The target is a SPOR domain-containing protein from Bacteroidota: MKQGIKTSISIFLAFLMLTSSCKFIKEKGWFGKSKADTMAVWLARQDSIRIADSVKSEEEKMKAIRQARLDSIQTAQQAQREWEERFKYHIIVGSFLTPESAGDYLDYYRSMGYNAQIIAGPENRFNLVSAEVHDNLNRALKRLYQYQDTVDFESWLYIKE

The starting binder is an antibody Fv, numbered sequentially along each chain: VH: EVKLVESGGDLVKPGGSLKLSCAASGFTFSDYSMSWVRQTPDKRLEWVATINAFGDKIYYPDSVKGRFTISRDNAKNTLYLQIDSLKSEDTAIYFCARDFDTLYMNYWGQGTSVTVSS VL: DIVMTQSPATLSVTPGDRVSLSCRASQTVIGLVHWYQQKSHESPRLLIKFTLFRASGIPSRFSGSGSGSDFTLSINSVEPEDVGVYYCQNSYRRLLTFGGGTKLEIK

Structure prediction before any mutation:
């Protein structure tokens, strides 16, 4: 406060003539507090209030940003769950007891351009490589027959709950 | 460490029979398909049988179908190959291999030698 | 059955050479081609699976390519330990057939 006030007061005092009375008021203490002492306390209080308001505003802004991010995440999670409940008809091209084997087969299918994924089979015993998923049974069956004819004759349909 | 050890190779006469064994260790045998591949004296490799992990899917090439029988005992971690009506062209080193879903063999044993000669 | 034809039968090279080994299938096999190395007095060892993917522990100088019926194993810079016979293998429709092999030797 002393350096910032001195700089501002020095510039102001240079334009407004000398304020030697402020110096003498501060040096004479038996009449109670000087006018300069009261003004400095008031200015410090106003500066404290201004800083506190700015900090509170930033905290409220940060809270809003965090809440918007959480809402966006929850919306994306809900959309993903709804998609998975609709798109439950999987064309399975491989069933593997080990995750490593399923991963190797997934890489093979993805190298051919499939949007393949690994899903858990019944009772979590198998890692299933799904080459294609549908939200319609008849469409899935039509595609399955094409897979059995041209891609992997042991392909099968898995309906995931 | 995956380890496959074949045994049962022998010198046999044409028309005879032979049973090969493969002892597996270092992995969960019941999780994997297994294959037999033979290497003839001219160094040609020839696949002769595959059995899946559960033993309910079995594949043979036409050249050995009806004479070769693959089987497994998951409780003993052992793979078998029964060869009947042996022919001179069955002379080979027989390898046991861990098979990836009837696609490729990523671990091979050292082999057992079968010689069919009159 | 699908016939796998490998060429050349023998390839003589100098260490550091870049080499390519050819494997041709008698029909389209949708990338179900795998490569093995067999050194003298050893069992075959998987090098490449599904045309493109190196098996665990295989040096990066080995790579595979191809599609349809034409497949290639490449060794970027041959080392003396690469001497041996190289086999391609098809697995289309769960019927496994091997090529005749290519012998790689050092001059």
């Amino acid at each position: 406060m002393k350096q910032g006030i001195k700089t501002s007061i020095s510039i102001f005092l240079a334009f407004l003539m000398l304020t030697s009375s402020c110096k003498f008021i501060k040096e004479k203490g038996w009449f109670g507090k000087s006018k300069a002492d009261t003004m400095a306390v008031w200015l410090a209080r106003q500066d404290s209030i201004r800083i506190a308001d700015s900090v509170k505003s930033e905290e409220e802004k940060m809270k809003a940003i965090r809440q918007a991010r959480l809402d966006s995440i929850q919306t994306a999670q809900q959309a993903q769950r709804e998609w998975e409940e609709r798109f439950k008809y999987h064309i399975i091209v491989g069933s593997f007891l080990t995750p490593e084997s399923a991963g190797d087969y997934l890489d093979y299918y993805r190298s051919m351009g499939y949007n393949a994924q690994i899903i858990a089979g019944p009772e979590n015993r198998f890692n299933l490589v799904s080459a294609e998923v549908h939200d319609n049974l008849n469409r899935a069956l039509k595609r399955l027959y094409q897979y059995q004819d041209t891609v992997d004759f042991e392909s099968w349909l898995y309906i995931k709950e | 460490e995956v380890k496959l050890v074949e045994s049962g190779g022998d010198l046999v006469k044409p028309g005879g029979s032979l049973k090969l064994s493969c002892a597996a260790s270092g992995f969960t045998f019941s999780d994997y398909s297994m294959s037999w591949v033979r290497q003839t004296p001219d160094k040609r490799l020839e696949w002769v049988a595959t059995i899946n992990a559960f033993g309910d899917k079995i594949y043979y090439p036409d050249s050995v179908k009806g004479r070769f029988t693959i089987s497994r005992d998951n409780a003993k971690n052992t793979l078998y190959l029964q060869i009947d009506s042996l022919k001179s062209e069955d002379t080979a080193i027989y390898f046991c291999a861990r098979d990836f879903d009837t696609l490729y063999m990523n671990y091979w044993g050292q082999g057992t030698s079968v010689t069919v000669s009159s | 059955d699908i016939v796998m034809t490998q060429s050349p039968a023998t390839l003589s090279v100098t260490p550091g050479d870049r080499v390519s080994l050819s494997c041709r299938a008698s029909q389209t096999v949708i990338g179900l081609v795998h490569w093995y190395q067999q050194k003298s007095h050893e069992s075959p060892r998987l090098l490449i699976k599904f045309t493109l993917f190196r098996a665990s522990g295989i040096p990066s100088r080995f790579s595979g390519s191809g599609s349809g019926s034409d497949f290639t194993l490449s060794i970027n810079s041959v080392e003396p330990e690469d001497v041996g016979v190289y086999y391609c293998q098809n697995s289309y429709r769960r019927l496994l057939t091997f090529g005749g092999g290519t012998k790689l030797e050092i001059k």

The site combines a helical stretch of the target (Ser101 to Met112), a neighboring patch around Phe96 and Leu97, and an acidic segment (Gln148 to Glu154). Binder residues are always marked heavy or light; all others are the target's. Each step mutates the baseline, the best design so far. All structures and binding effects here, however plausible, are computed rather than measured.

## Step 1

Heavy Phe54 rests on target Leu97 and Phe126, and heavy Tyr104 hydrogen-bonds to target Asp104. Would a variant with heavy Phe54Trp and heavy Tyr104Arg be preferred over the baseline?

Result: No, the baseline is predicted to bind better. The variant cannot be placed reliably, so its contacts offer no explanation.

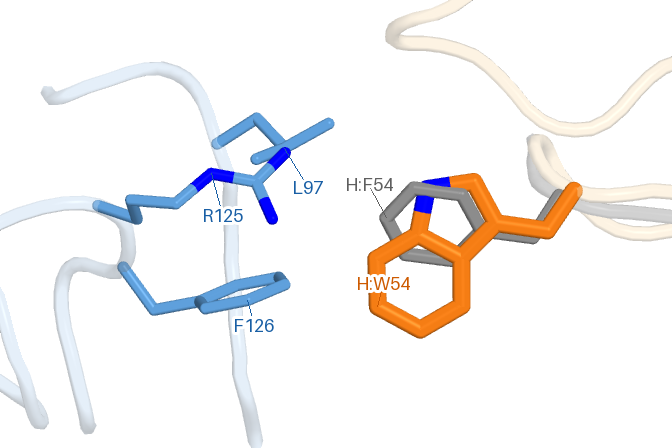
Heavy Phe54Trp is overlaid on the earlier pose, with the old side chain gray, the new one orange, and target Leu97, Arg125 and Phe126 blue. Each close-up shows one of several predicted models, with close polar atoms joined by dashes; only those that persist from model to model count as bonds in the text.

## Step 2

Light Gly31, in CDR-L1, only grazes target Tyr108. Is binding lost with light Gly31Arg?

Result: No, predicted binding improves, and this becomes the baseline. The arginine hydrogen-bonds to the backbone of Ser111, which glycine has no side chain to reach. That probably outweighs the loss of heavy Tyr32's contact with Thr98 and heavy Tyr104's bond to Asp104.

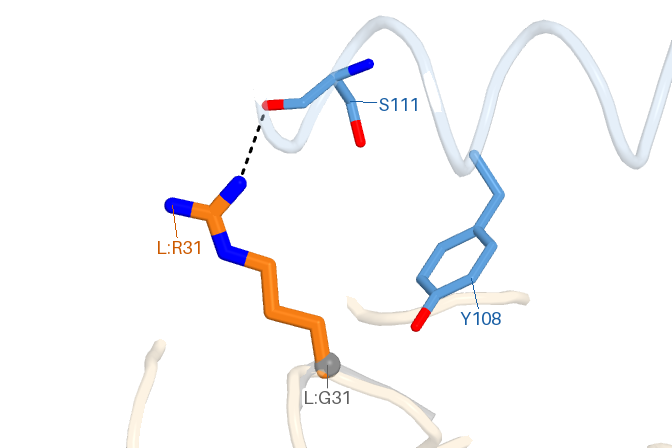
Light Gly31Arg is shown beside target Tyr108 and Ser111.

## Step 3

Heavy Phe54 covers Leu97 and Phe126, while light Ile30 touches Val151 and bonds through its backbone to Tyr108. Do heavy Phe54Leu and light Ile30Thr impair binding?

Result: Yes, modelled binding is impaired. The leucine merely brushes Arg125, and the threonine bonds to Tyr108 but leaves Val151. Reduced hydrophobic packing at either position could be responsible.

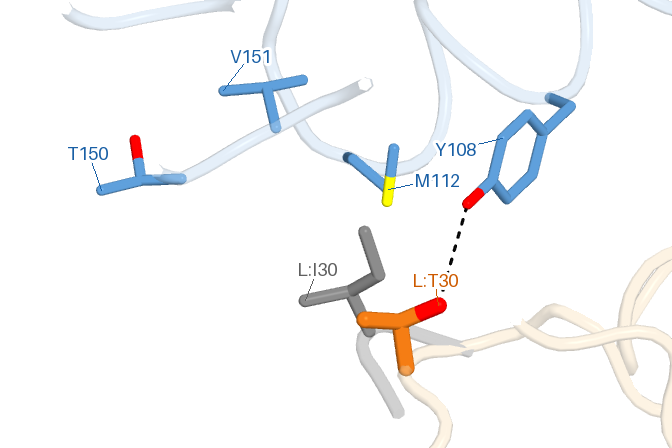
Light Ile30Thr appears with target Tyr108, Met112, Thr150 and Val151.

## Step 4

Light Leu32 lies against Tyr108, and light Arg94 forms salt bridges with Asp152 and Glu154. Would light Leu32Gln with light Arg94His engage the target better?

Result: No, the prediction favors the baseline. The glutamine packs and hydrogen-bonds with Tyr108, as the histidine does with Glu154. However, the salt bridges vanish, along with hydrogen bonds from heavy Tyr59 and light Arg93. A mostly neutral histidine probably suits this acidic segment less well.

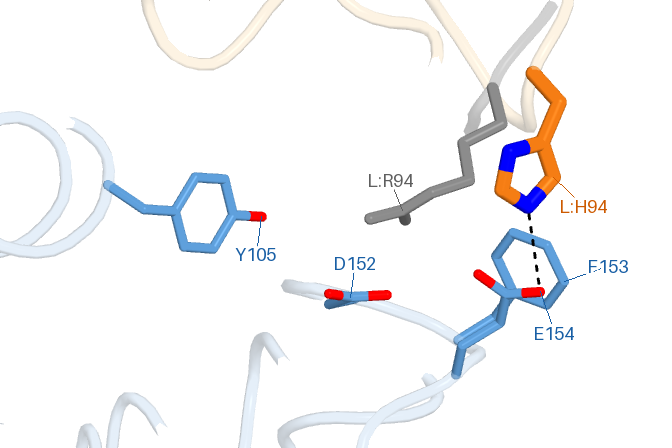
Light Arg94His is shown near target Asp152, Phe153 and Glu154.

## Step 5

In CDR-H2, heavy Phe54 contacts Leu97 and Phe126, and heavy Tyr59 hydrogen-bonds to Glu154. Is binding lost with heavy Phe54Thr and heavy Tyr59Gln?

Result: Yes, computed binding declines. Neither replacement keeps a stable hold on the target, plausibly because both are too short, and light Ile30 slips off Val151.

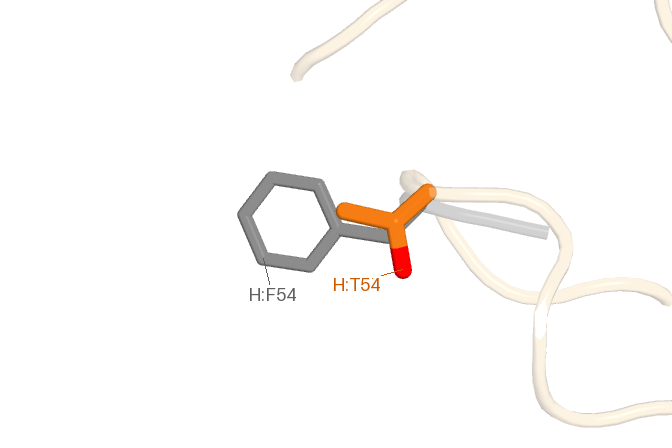
Heavy Phe54Thr is shown with the old binder overlaid on the new pose.

## Step 6

Light Ile30 packs against Val151, and its backbone bonds to Tyr108. Does light Ile30Arg impair binding?

Result: Yes, binding is predicted to weaken. The arginine trades those contacts for packing on Met112 and a bond to the Thr150 backbone, while light Arg93 loses its bond to Asp149. A branched hydrophobic side chain seems to fit here better.

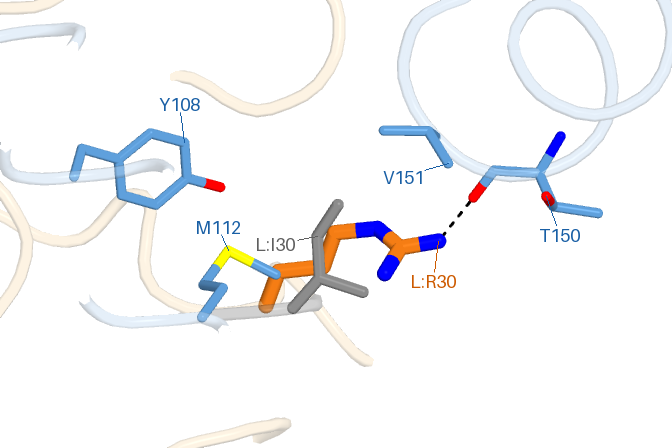
Light Ile30Arg appears among target Tyr108, Met112, Thr150 and Val151.

## Step 7

Heavy Tyr59 bonds to Glu154, and light Lys49, in the framework, forms a salt bridge with Asp104. Would heavy Tyr59Asn with light Lys49Arg be preferred?

Result: No; predicted binding is about the same, so the baseline stays. The arginine pairs with both Asp104 and Asp107, but the asparagine loses Glu154. A gain and a loss may cancel, though neither mutation is tested alone.

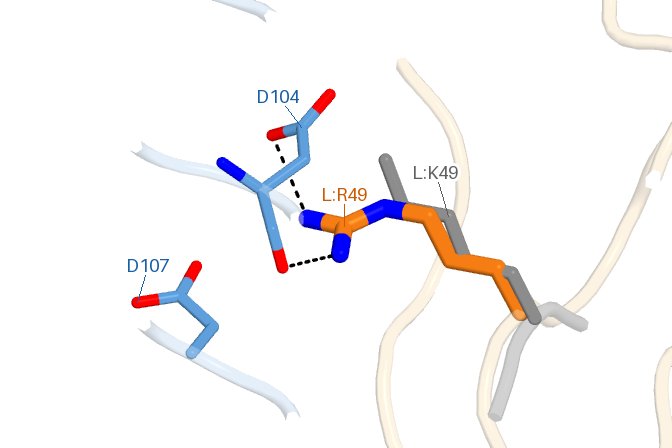
Light Lys49Arg is shown with target Asp104 and Asp107.

## Step 8

Heavy Asp101, in CDR-H3, leans on Phe96, and light Tyr92, in CDR-L3, just reaches Thr150. Is binding lost with heavy Asp101Gly and light Tyr92Leu?

Result: Yes, modelled binding declines. The glycine scarcely meets Phe96, and the leucine makes no lasting contact. Lost packing or a more flexible CDR-H3 could contribute.

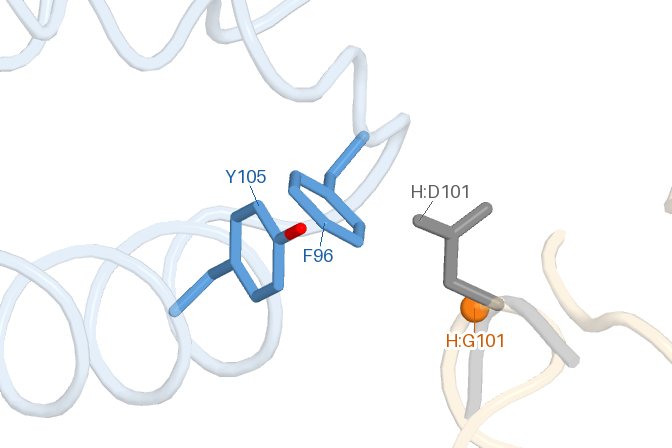
Heavy Asp101Gly appears beside target Phe96 and Tyr105.

## Step 9

Heavy Asp31, in CDR-H1, sits against Leu97 and Thr98, while heavy Asp56 has no consistent target contact. Do heavy Asp31Tyr and heavy Asp56Ser impair binding?

Result: No, they improve predicted binding, and both enter the baseline. The tyrosine touches the same residues, and the serine remains unengaged. An aromatic ring may suit Leu97 better, and shedding negative charge may help near an acidic site, but the contacts cannot assign the credit.

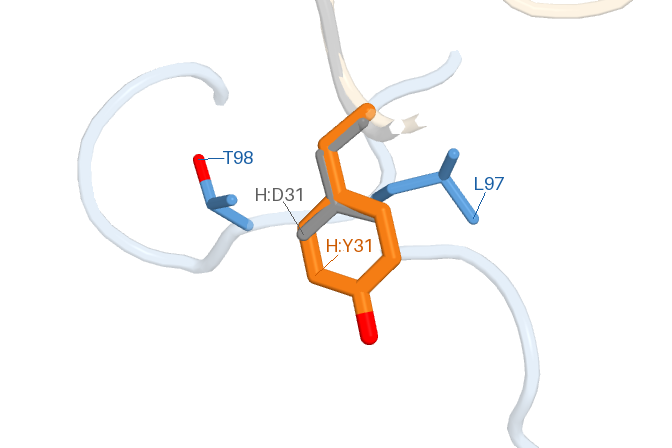
Heavy Asp31Tyr is shown with target Leu97 and Thr98.

## Step 10

Heavy Ala53 has no regular partner on the target, while light Arg31 bonds to the Ser111 backbone and lies against Met112. Would heavy Ala53Lys with light Arg31Tyr be preferred?

Result: No, the baseline is predicted to bind far better. No dependable pose emerges, and this step alone cannot separate the two mutations.

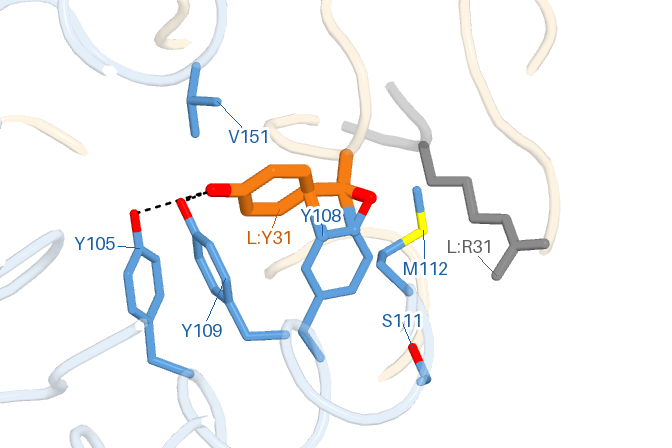
Light Arg31Tyr appears with target residues including Tyr108, Ser111 and Met112.

## Step 11

Heavy Phe100 nestles among Phe96, Ser101, Asp104 and Tyr105, and light Phe50 meets Tyr105 and Tyr108. Is binding lost with heavy Phe100Leu and light Phe50Met?

Result: Yes, computed binding falls sharply. The leucine loses Phe96, the methionine exchanges Tyr105 for Asp107, and light Ile30 and light Arg31 lose their hydrogen bonds. This aromatic surface probably favors flat rings as partners.

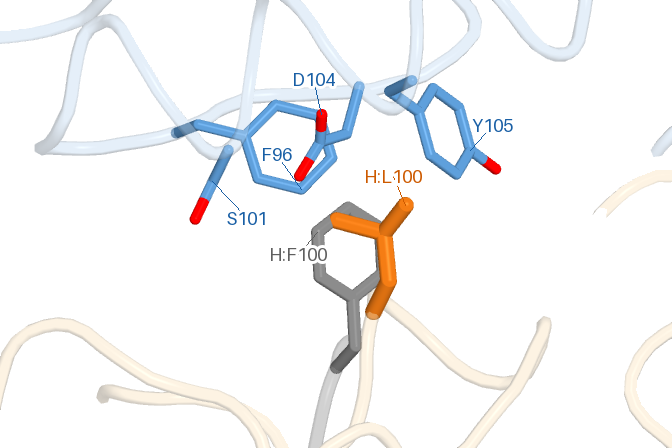
Heavy Phe100Leu is shown among target Phe96, Ser101, Asp104 and Tyr105.

## Step 12

Light Arg31 holds the Ser111 backbone and touches Met112. Does light Arg31Tyr alone impair binding?

Result: Yes, predicted binding is severely impaired, again without a trustworthy pose. This mutation could therefore account for step 10 by itself. A rigid ring presumably cannot reproduce arginine's flexible reach.

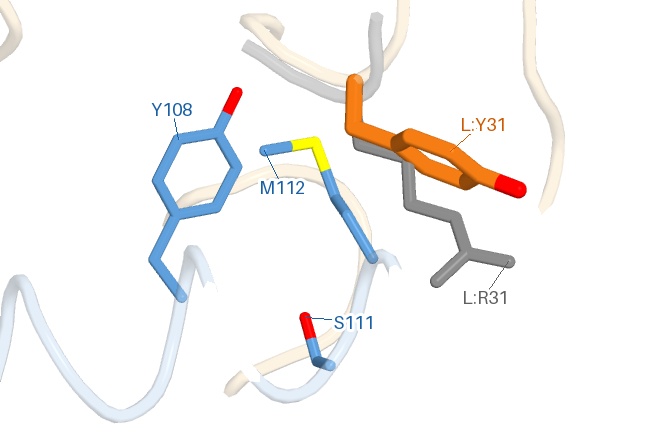
Light Arg31Tyr is shown near target Tyr108, Ser111 and Met112.

## Step 13

Light Ile30 contacts Tyr108 and Val151, and light Phe50, in CDR-L2, rests on Tyr105 and Tyr108. Would light Ile30Val with light Phe50Thr be preferred?

Result: No, the baseline is expected to bind far better. Both side chains shrink, which may weaken packing around Tyr108, but the pose is too uncertain to tell.

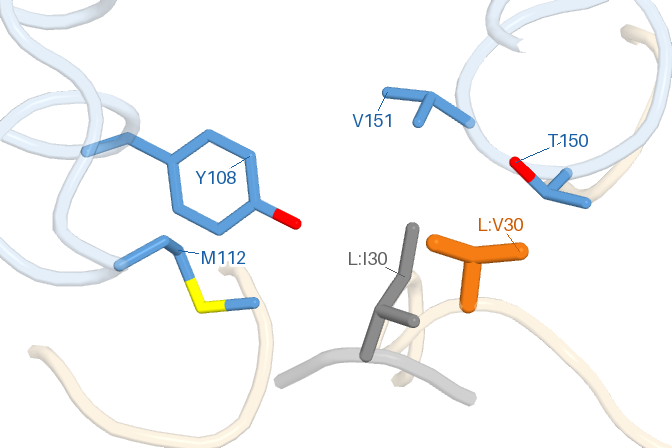
Light Ile30Val appears with target Tyr108, Met112, Thr150 and Val151.

## Step 14

Heavy Tyr31 covers Leu97 and Thr98, and heavy Phe100 touches Phe96, Ser101, Asp104 and Tyr105. Is binding lost with heavy Tyr31Phe and heavy Phe100Trp?

Result: Yes, modelled binding drops steeply. Both rings keep their partners, and the tryptophan even adds a hydrogen bond to Ser101. Elsewhere, light Tyr92 loses a bond to Thr150 and light Arg94 gains a salt bridge with Glu154. These contacts do not explain so large a drop.

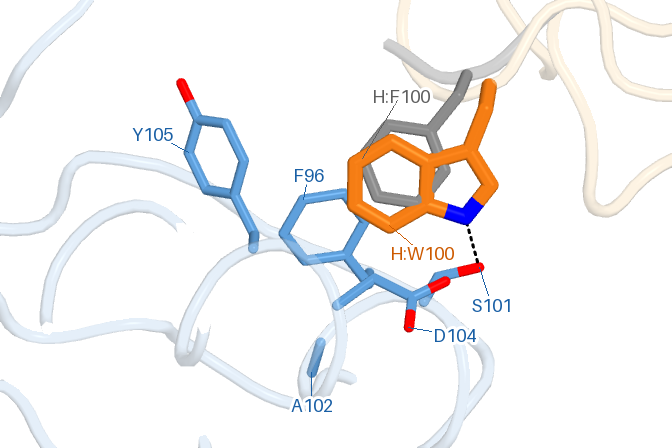
Heavy Phe100Trp is shown among target Phe96, Ser101, Asp104 and Tyr105.

## Step 15

Light Arg31 combines a bond to Ser111 with packing against Met112. Does light Arg31Leu impair binding?

Result: Yes, predicted binding is greatly impaired. The leucine keeps Met112 but cannot bond to Ser111, and light Ile30 and light Tyr92 lose their hydrogen bonds too. Since glycine, tyrosine and leucine all fare worse, arginine's long reach and polar tip may anchor this loop.

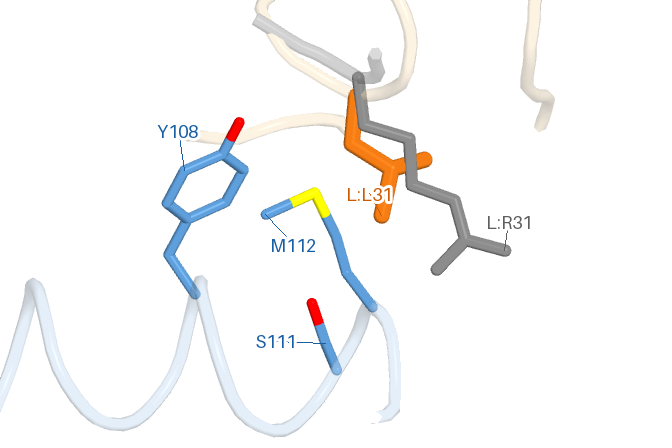
Light Arg31Leu appears beside target Tyr108, Ser111 and Met112.

## What the target favors

The best design carries light Gly31Arg, heavy Asp31Tyr and heavy Asp56Ser: VH: EVKLVESGGDLVKPGGSLKLSCAASGFTFSYYSMSWVRQTPDKRLEWVATINAFGSKIYYPDSVKGRFTISRDNAKNTLYLQIDSLKSEDTAIYFCARDFDTLYMNYWGQGTSVTVSS VL: DIVMTQSPATLSVTPGDRVSLSCRASQTVIRLVHWYQQKSHESPRLLIKFTLFRASGIPSRFSGSGSGSDFTLSINSVEPEDVGVYYCQNSYRRLLTFGGGTKLEIK

It is predicted to bind far better than the start, with moderate confidence in the modelled interface.

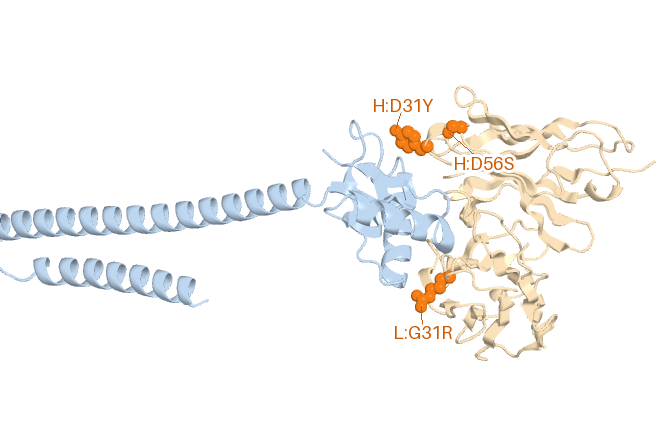
The final complex shows the target in pale blue, the binder in pale orange and the mutated side chains as orange spheres.

Along the target helix, the predictions favor light Arg31 for reaching the Ser111 backbone, hydrophobic light Ile30 and light Leu32 around Tyr108, and the rings of heavy Phe100 and light Phe50 against Tyr105. A positive charge at light position 49 complements Asp104. Around Leu97, they favor aromatic heavy Tyr31 and heavy Phe54, while the acidic segment suits positive light Arg94 and a hydrogen-bond donor such as heavy Tyr59.

The predictions argue most directly against tyrosine or leucine at light position 31 and arginine at light position 30. With less certainty, because those mutations come in pairs, they also discourage shrinking these phenylalanines, enlarging the two heavy-chain ones to tryptophan, or removing the positive charge facing Asp152.